# Mutating a minibinder against a mycobacterial cupin protein

The target is a cupin type-2 domain-containing protein from Mycobacterium.

Target sequence: MEAGMPDQELAQYGGGVAAIDVVMETPDLRVSRFTLAPHGVLPWHLHSQIVDYFVGITGNVEVETRDPVERIELAPGVEFRVRPGRPHVVRNNGAELATYLIVQGVGAYDRIPAPPTDEV

Starting binder sequence: MSEEEKERRRRDFELLKEIMRRMREWRKNNPGEDDEVIERMLKRLAEYLAENGEGLEEIIEILRER

Folding the sequences together gives this model.
Amino acid sequence: MEAGMPDQELAQYGGGVAAIDVVMETPDLRVSRFTLAPHGVLPWHLHSQIVDYFVGITGNVEVETRDPVERIELAPGVEFRVRPGRPHVVRNNGAELATYLIVQGVGAYDRIPAPPTDEV
Amino acid sequence: MSEEEKERRRRDFELLKEIMRRMREWRKNNPGEDDEVIERMLKRLAEYLAENGEGLEEIIEILRER
């Protein structure tokens, strides 16, 4: 993960993320503010080593997980944590921009696609 | 560093300290959840703030709060 390169990260989300504002970053921890476009989606993925710690800021961002299945609205001030290995998706189901804070770490960052499957 | 960059950095430091407070409060109310990983997050955040010369006494206070 390279500091100061949010444009490349934005491109990988296909327009679902309108902005990423990196608050701080070390080799093994990042704190950033994500702004999701209306109806924007960060596709299903998981991290093998790090925890995602979410805090809602504006709007209602939804985080959905598997293993186990949970659905959480990140209303302003609401916190949610996703352990390593848990598939999750982040959605702005609304028609306006929505923002959340995310702390990712401590550990080697990866992002492993975990798309929904059509089989068991 | 520019005046705007200094101001942004101070706002970012206040945000990071608030995140640390929220993390410690969460751990107190949810014992057993990823304790080691969250504690490492707190340590890394504290180290980052201390290395950047901001509020060492306040950082220590945050780490001691219950």

The structures and binding effects described here are computed rather than measured, and could be mistaken.

Trial 1. With I38D in the binder, predicted affinity remains about that of the starting design. Ile38, on helix 2, only grazes target Arg81, whereas aspartate forms a salt bridge with it. Elsewhere, binder Leu45 picks up target Met24 while binder Met23 leaves target Val103. These changes may roughly cancel, and the starting design remains the running best.

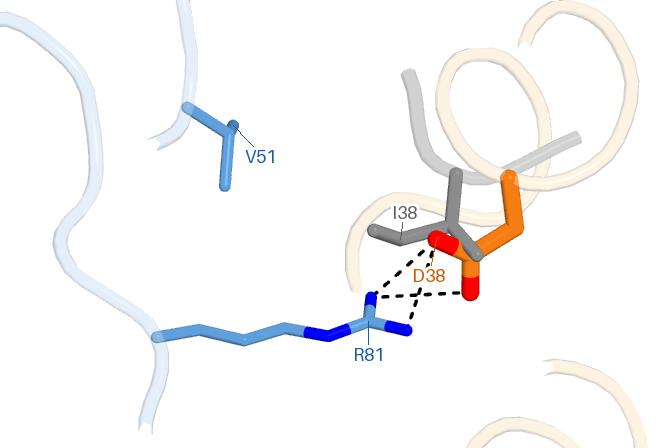
I38D is shown with the old side chain in gray, the new one in orange, and target Val51 and Arg81 in blue. Throughout, dashed lines are the polar contacts of just the one model drawn; only those that persist from model to model count as bonds in the text.

Trial 2. What happens with R8A is that predicted binding stays about where it was. Neither arginine nor alanine keeps a lasting contact with the target from this helix 1 position, so shortening the side chain probably removes little. The mutation is not kept.

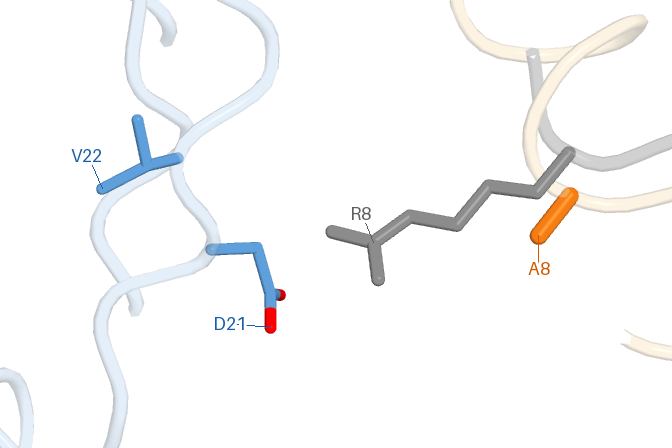
R8A is shown with target Asp21 and Val22.

Trial 3. With L16F/V37F present, the binder's hold is expected to loosen. Phe16 on helix 1 meets target Val23, Met24 and Val31, just as leucine does, and Phe37 on helix 2 keeps target Val51 and adds Pro84. Binder Arg44 also gains contacts, so the contacts alone don't explain the decline. One or both rings may be too bulky, and the pair is dropped.

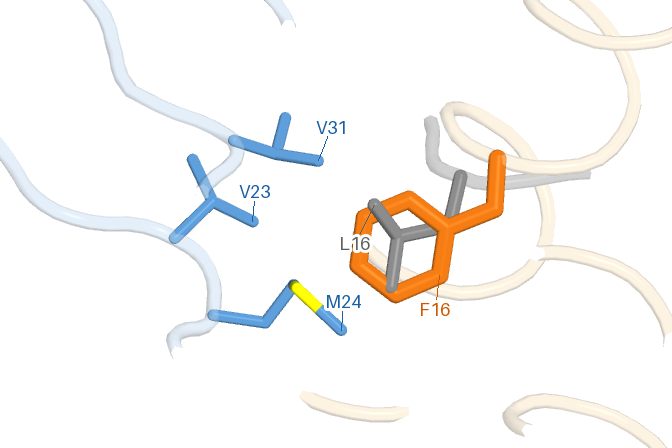
L16F appears beside target Val23, Met24 and Val31.

Trial 4. Once R8K/D34L is made, the modelled interaction is strengthened. Lys8 forms a salt bridge with target Asp21, and binder Asp12 now pairs with target Arg33, although each also sits near a like charge. In the binder's loop, Leu34 gives up aspartate's salt bridge to target Arg83 but lies against both Arg81 and Arg83, plausibly along their aliphatic stems. Either mutation could be responsible, and both enter the running best.

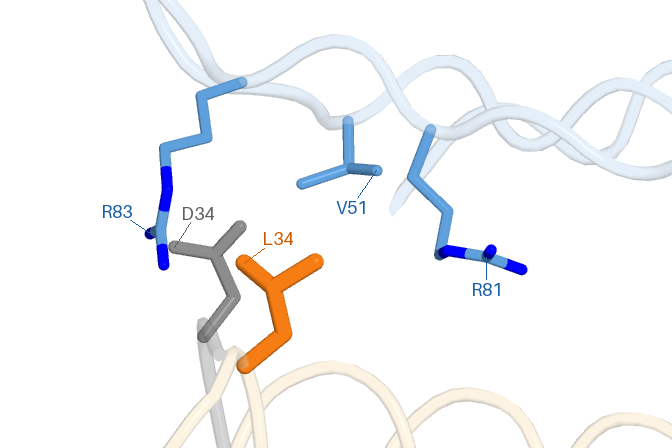
D34L is shown with target Val51, Arg81 and Arg83.

Trial 5. For D12N/L34D, predicted affinity is diminished versus the running best. Asn12 on helix 1 still rests on target Val23 but, being neutral, loses the salt bridge to Arg33. Binder Asp34 trades leucine's packing for salt bridges with target Arg81 and Arg83, which may repay little of the cost of shedding water. Neither mutation is kept.

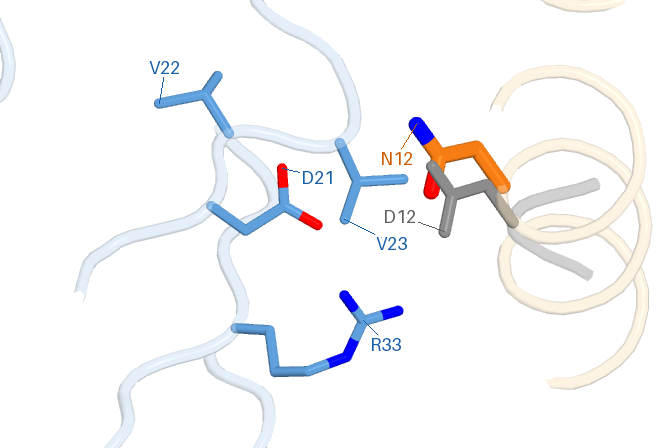
D12N appears with target Asp21, Val22, Val23 and Arg33.

Trial 6. With L34K/R44K, computed binding goes down. Lys34 comes away from target Arg81 and Arg83, perhaps repelled by their positive charge. Lys44 on helix 2 preserves arginine's salt bridge to target Asp28 and its contact with Leu29, so I suspect position 34 more, though binder Asp12 also loses its pairing with target Arg33. The running best stands.

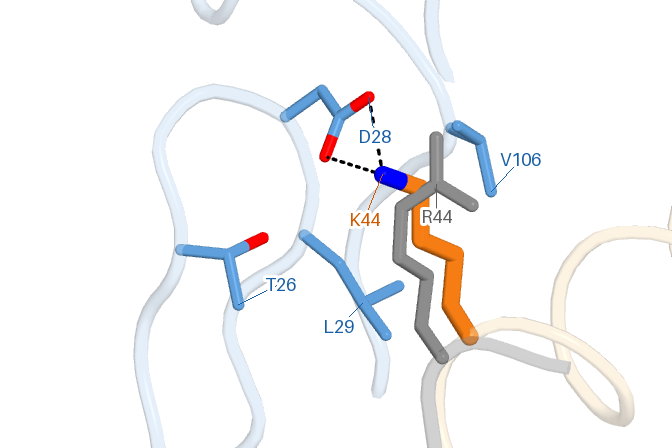
R44K is shown among target Thr26, Asp28, Leu29 and Val106.

Trial 7. With K43Q in place, the binder's grip is predicted to hold about steady. Position 43 is on helix 2, but neither lysine nor glutamine engages the target consistently, which probably explains the indifference to its charge. Lysine stays.

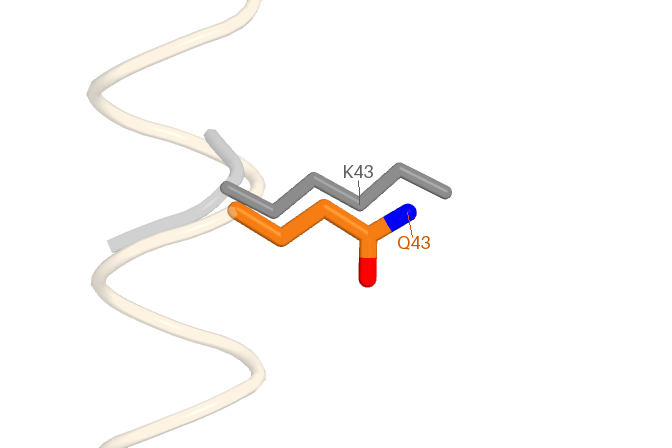
K43Q is shown with no target residue near enough to draw.

Trial 8. Once M23K/W26F is made, the predicted interaction is severely undermined. On helix 1, Met23 lies against target Tyr53 and Val103; lysine hydrogen-bonds to Tyr53 and pairs with Glu79, but abandons Val103. Binder Phe26 loses tryptophan's contact with target Arg81, and the salt bridge from binder Lys8 to target Asp21 also goes. The new polar contacts seem a poor exchange for the lost packing, and both mutations are discarded.

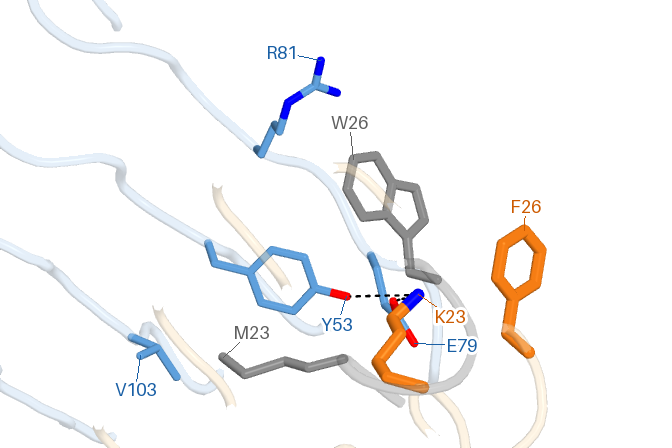
M23K/W26F appears with target Tyr53, Glu79, Arg81 and Val103.

Trial 9. For L34M/L45A, modelled affinity falls far below that of the running best. Met34 still finds partners, keeping target Arg81 and exchanging Arg83 for Val51. On helix 2, however, Leu45 covers target Met24 and Leu29, while alanine scarcely reaches Met24. A gap in this hydrophobic patch is the likelier cause, though the pair doesn't isolate it. Both leucines stay.

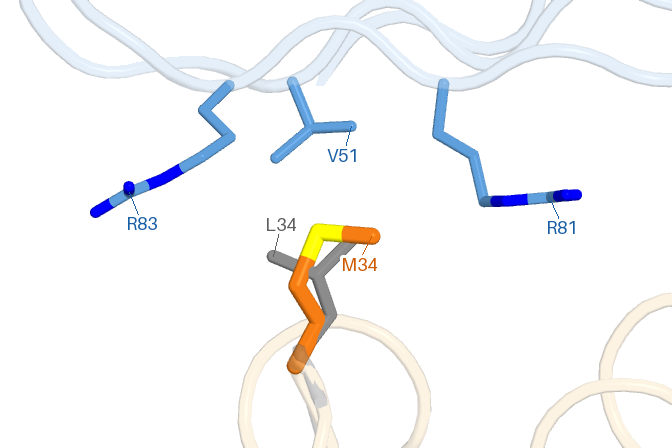
L34M is shown beside target Val51, Arg81 and Arg83.

Trial 10. What L34I/V37T does to predicted binding is lower it. Ile34 fails to keep leucine's contacts with target Arg81 and Arg83, suggesting that shape matters here as well as hydrophobicity. Binder Thr37 still touches target Val51, but brings a hydroxyl to a nonpolar contact. Either could contribute, and neither is kept.

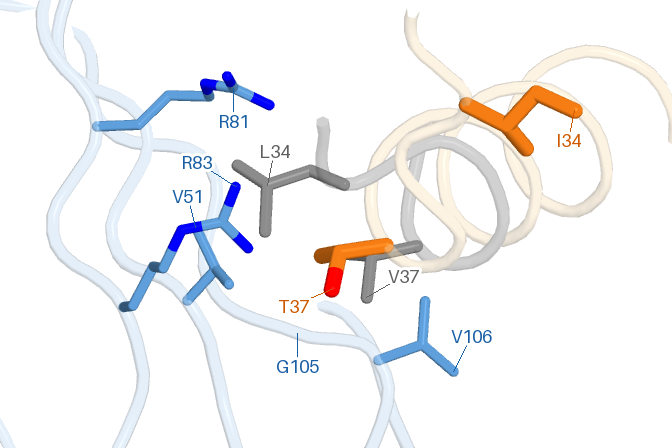
L34I/V37T appears with target Val51, Arg81, Arg83, Gly105 and Val106.

Trial 11. With V37D/Y48Q present, the binder's hold is expected to loosen drastically. The variant cannot be placed reliably on the target, so only the old contacts guide us. On binder helix 2, Val37 sits against target Val51 and Tyr48 against target Met24. A charge and a polar amide presumably suit those greasy partners badly, and the running best is unchanged.

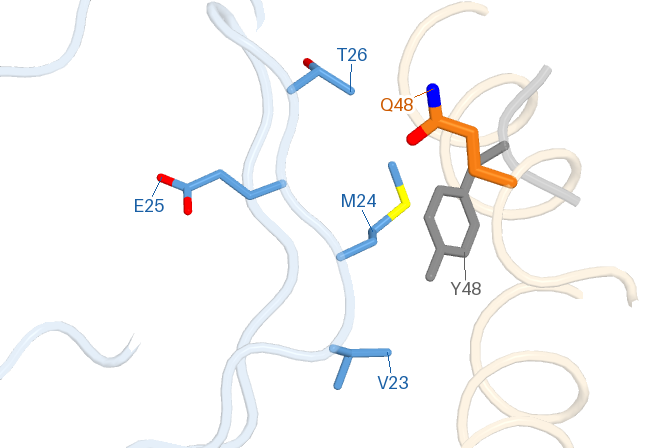
Y48Q is laid onto the earlier design's pose, near target Val23, Met24, Glu25 and Thr26.

Trial 12. Once L15T/R22L is made, the computed interaction is strengthened. Both positions are on helix 1. Thr15 keeps leucine's contact with target Leu101 and adds a hydrogen bond to Arg33. Binder Leu22 surrenders arginine's salt bridge to target Glu79 and its hydrogen bond to the Gly77 backbone, but lies against Val55 as well as Glu79. The gain may come from the new hydrogen bond, the nonpolar contact or both, and the pair joins the running best.

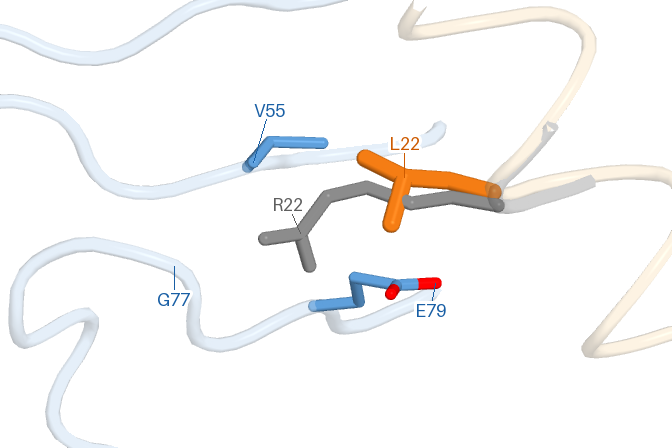
R22L is shown with target Val55, Gly77 and Glu79.

Trial 13. For D12N/L34D, now on the updated running best, predicted affinity is again diminished. Binder Asn12 loses the salt bridge to target Arg33, while binder Asp34 both touches and pairs with target Arg81 and Arg83. As in trial 5, the loop's new ion pairs apparently cannot make up for what is lost, and the mutations are dropped.

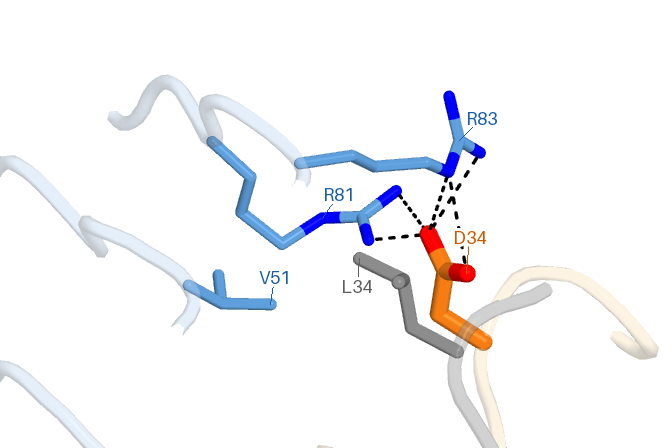
L34D appears beside target Val51, Arg81 and Arg83.

Trial 14. With D12N/M23L, modelled binding goes down. Binder Asn12 again lacks the bridge to target Arg33, and binder Leu23 keeps target Tyr53 but misses Val103, which methionine reaches. Every variant carrying D12N has fared worse, which hints that the charge matters, although the mutation has never been made alone. Neither change is kept.

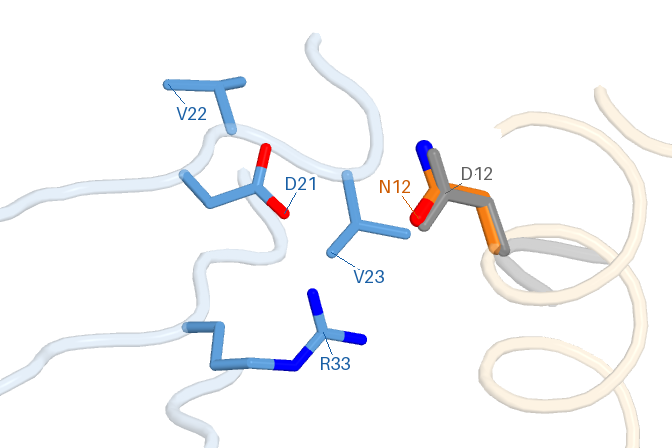
D12N is shown near target Asp21, Val22, Val23 and Arg33.

Trial 15. With E33Q/L45P in place, the binder's grip is predicted to slacken greatly, and no trustworthy bound arrangement emerges. Glu33, in the binder's loop, only brushes target Arg83, so suspicion falls on the proline. It removes the leucine that covers target Met24 and Leu29 and, lacking a backbone amide hydrogen, probably disrupts helix 2. The pair is discarded.

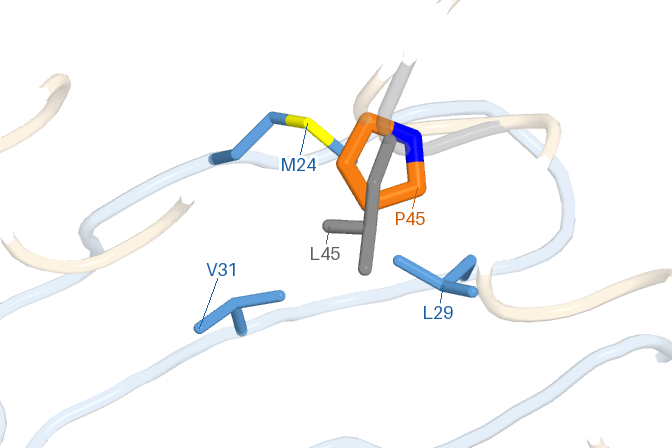
L45P appears with target Met24, Leu29 and Val31.

Trial 16. Once G55D is made, the predicted interaction is strengthened. Neither glycine nor aspartate at this loop position has a persistent target partner, so direct contacts don't explain it. Binder Arg11 does lose a close approach to the like-charged target Arg33, which arose in trial 12, and an indirect effect through charge or loop conformation is possible. G55D is carried forward.

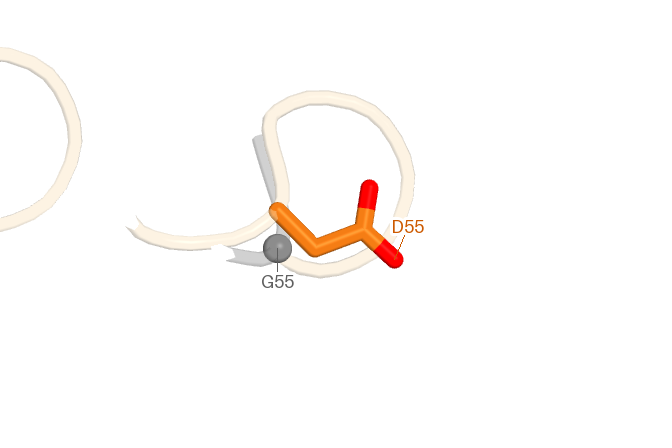
G55D is shown with no target residue within drawing range.

Trial 17. For I19E/L34R, predicted affinity is sharply diminished versus the running best, and the variant has no dependable placement on the target. Ile19 on helix 1 normally rests on target Leu101 and Val103, where a carboxylate would be costly to bury. Binder Arg34 would bring positive charge toward target Arg81 and Arg83. Either could do the damage, and neither is kept.

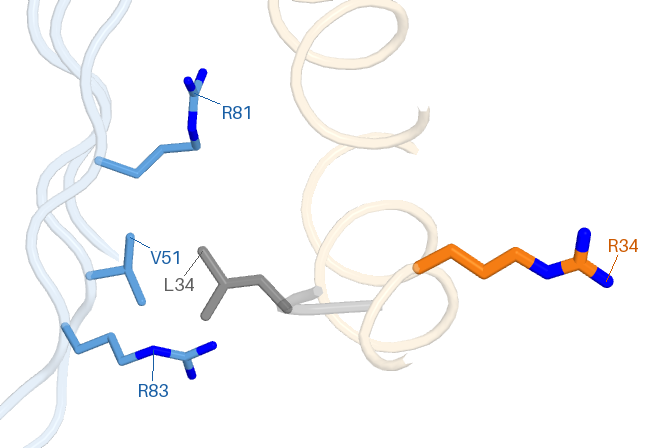
L34R is laid onto the earlier design's pose, beside target Val51, Arg81 and Arg83.

The best design overall comes from trial 16 and carries R8K/L15T/R22L/D34L/G55D. It is predicted to bind far better than the starting design, and its interface is modelled with confidence.

Final binder sequence: MSEEEKEKRRRDFETLKEIMRLMREWRKNNPGELDEVIERMLKRLAEYLAENGEDLEEIIEILRER

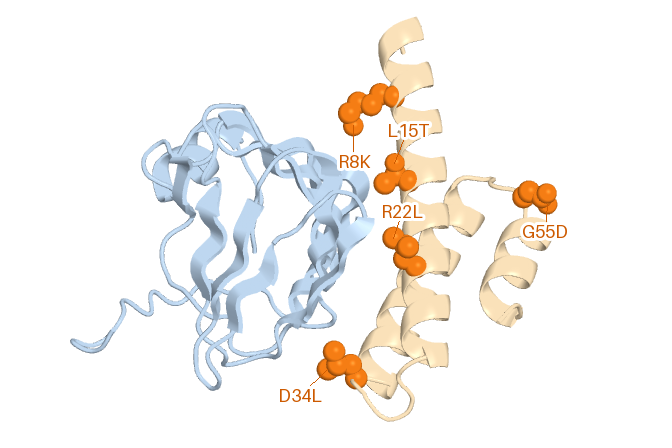
The whole final complex shows the target in pale blue and the binder in pale orange, with side chains that differ from the start as orange spheres.

The predictions favor two helices laying nonpolar side chains across the target's strands. On binder helix 1, Leu16 covers target Val23, Met24 and Val31, Ile19 meets target Leu101 and Val103, and Met23 spans target Tyr53 and Val103. On binder helix 2, Val37 and Met41 share target Val51, Ile38 meets target Tyr53, Leu45 covers target Met24 and Leu29, and Tyr48 rests on target Met24.

Around this core, they favor binder Lys8, Asp12 and Arg44 pairing with target Asp21, Arg33 and Asp28, respectively, and a small hydrogen-bonding residue, binder Thr15, beside target Arg33. Charged target residues need not always be met with an opposite charge: binder Leu22 lies against target Val55 and Glu79, and binder Leu34 against target Arg81 and Arg83, with the large ring of binder Trp26 also on Arg81. Away from the interface, aspartate is preferred to glycine at binder position 55.

Most mutations came in pairs, so preferences at single positions are largely inferred. With that caution, the predictions argue against charged or polar residues at binder positions 19, 23 and 37, phenylalanines at 16 and 37 together, alanine or proline at 45, positive charge at 34, and removing the negative charge at 12.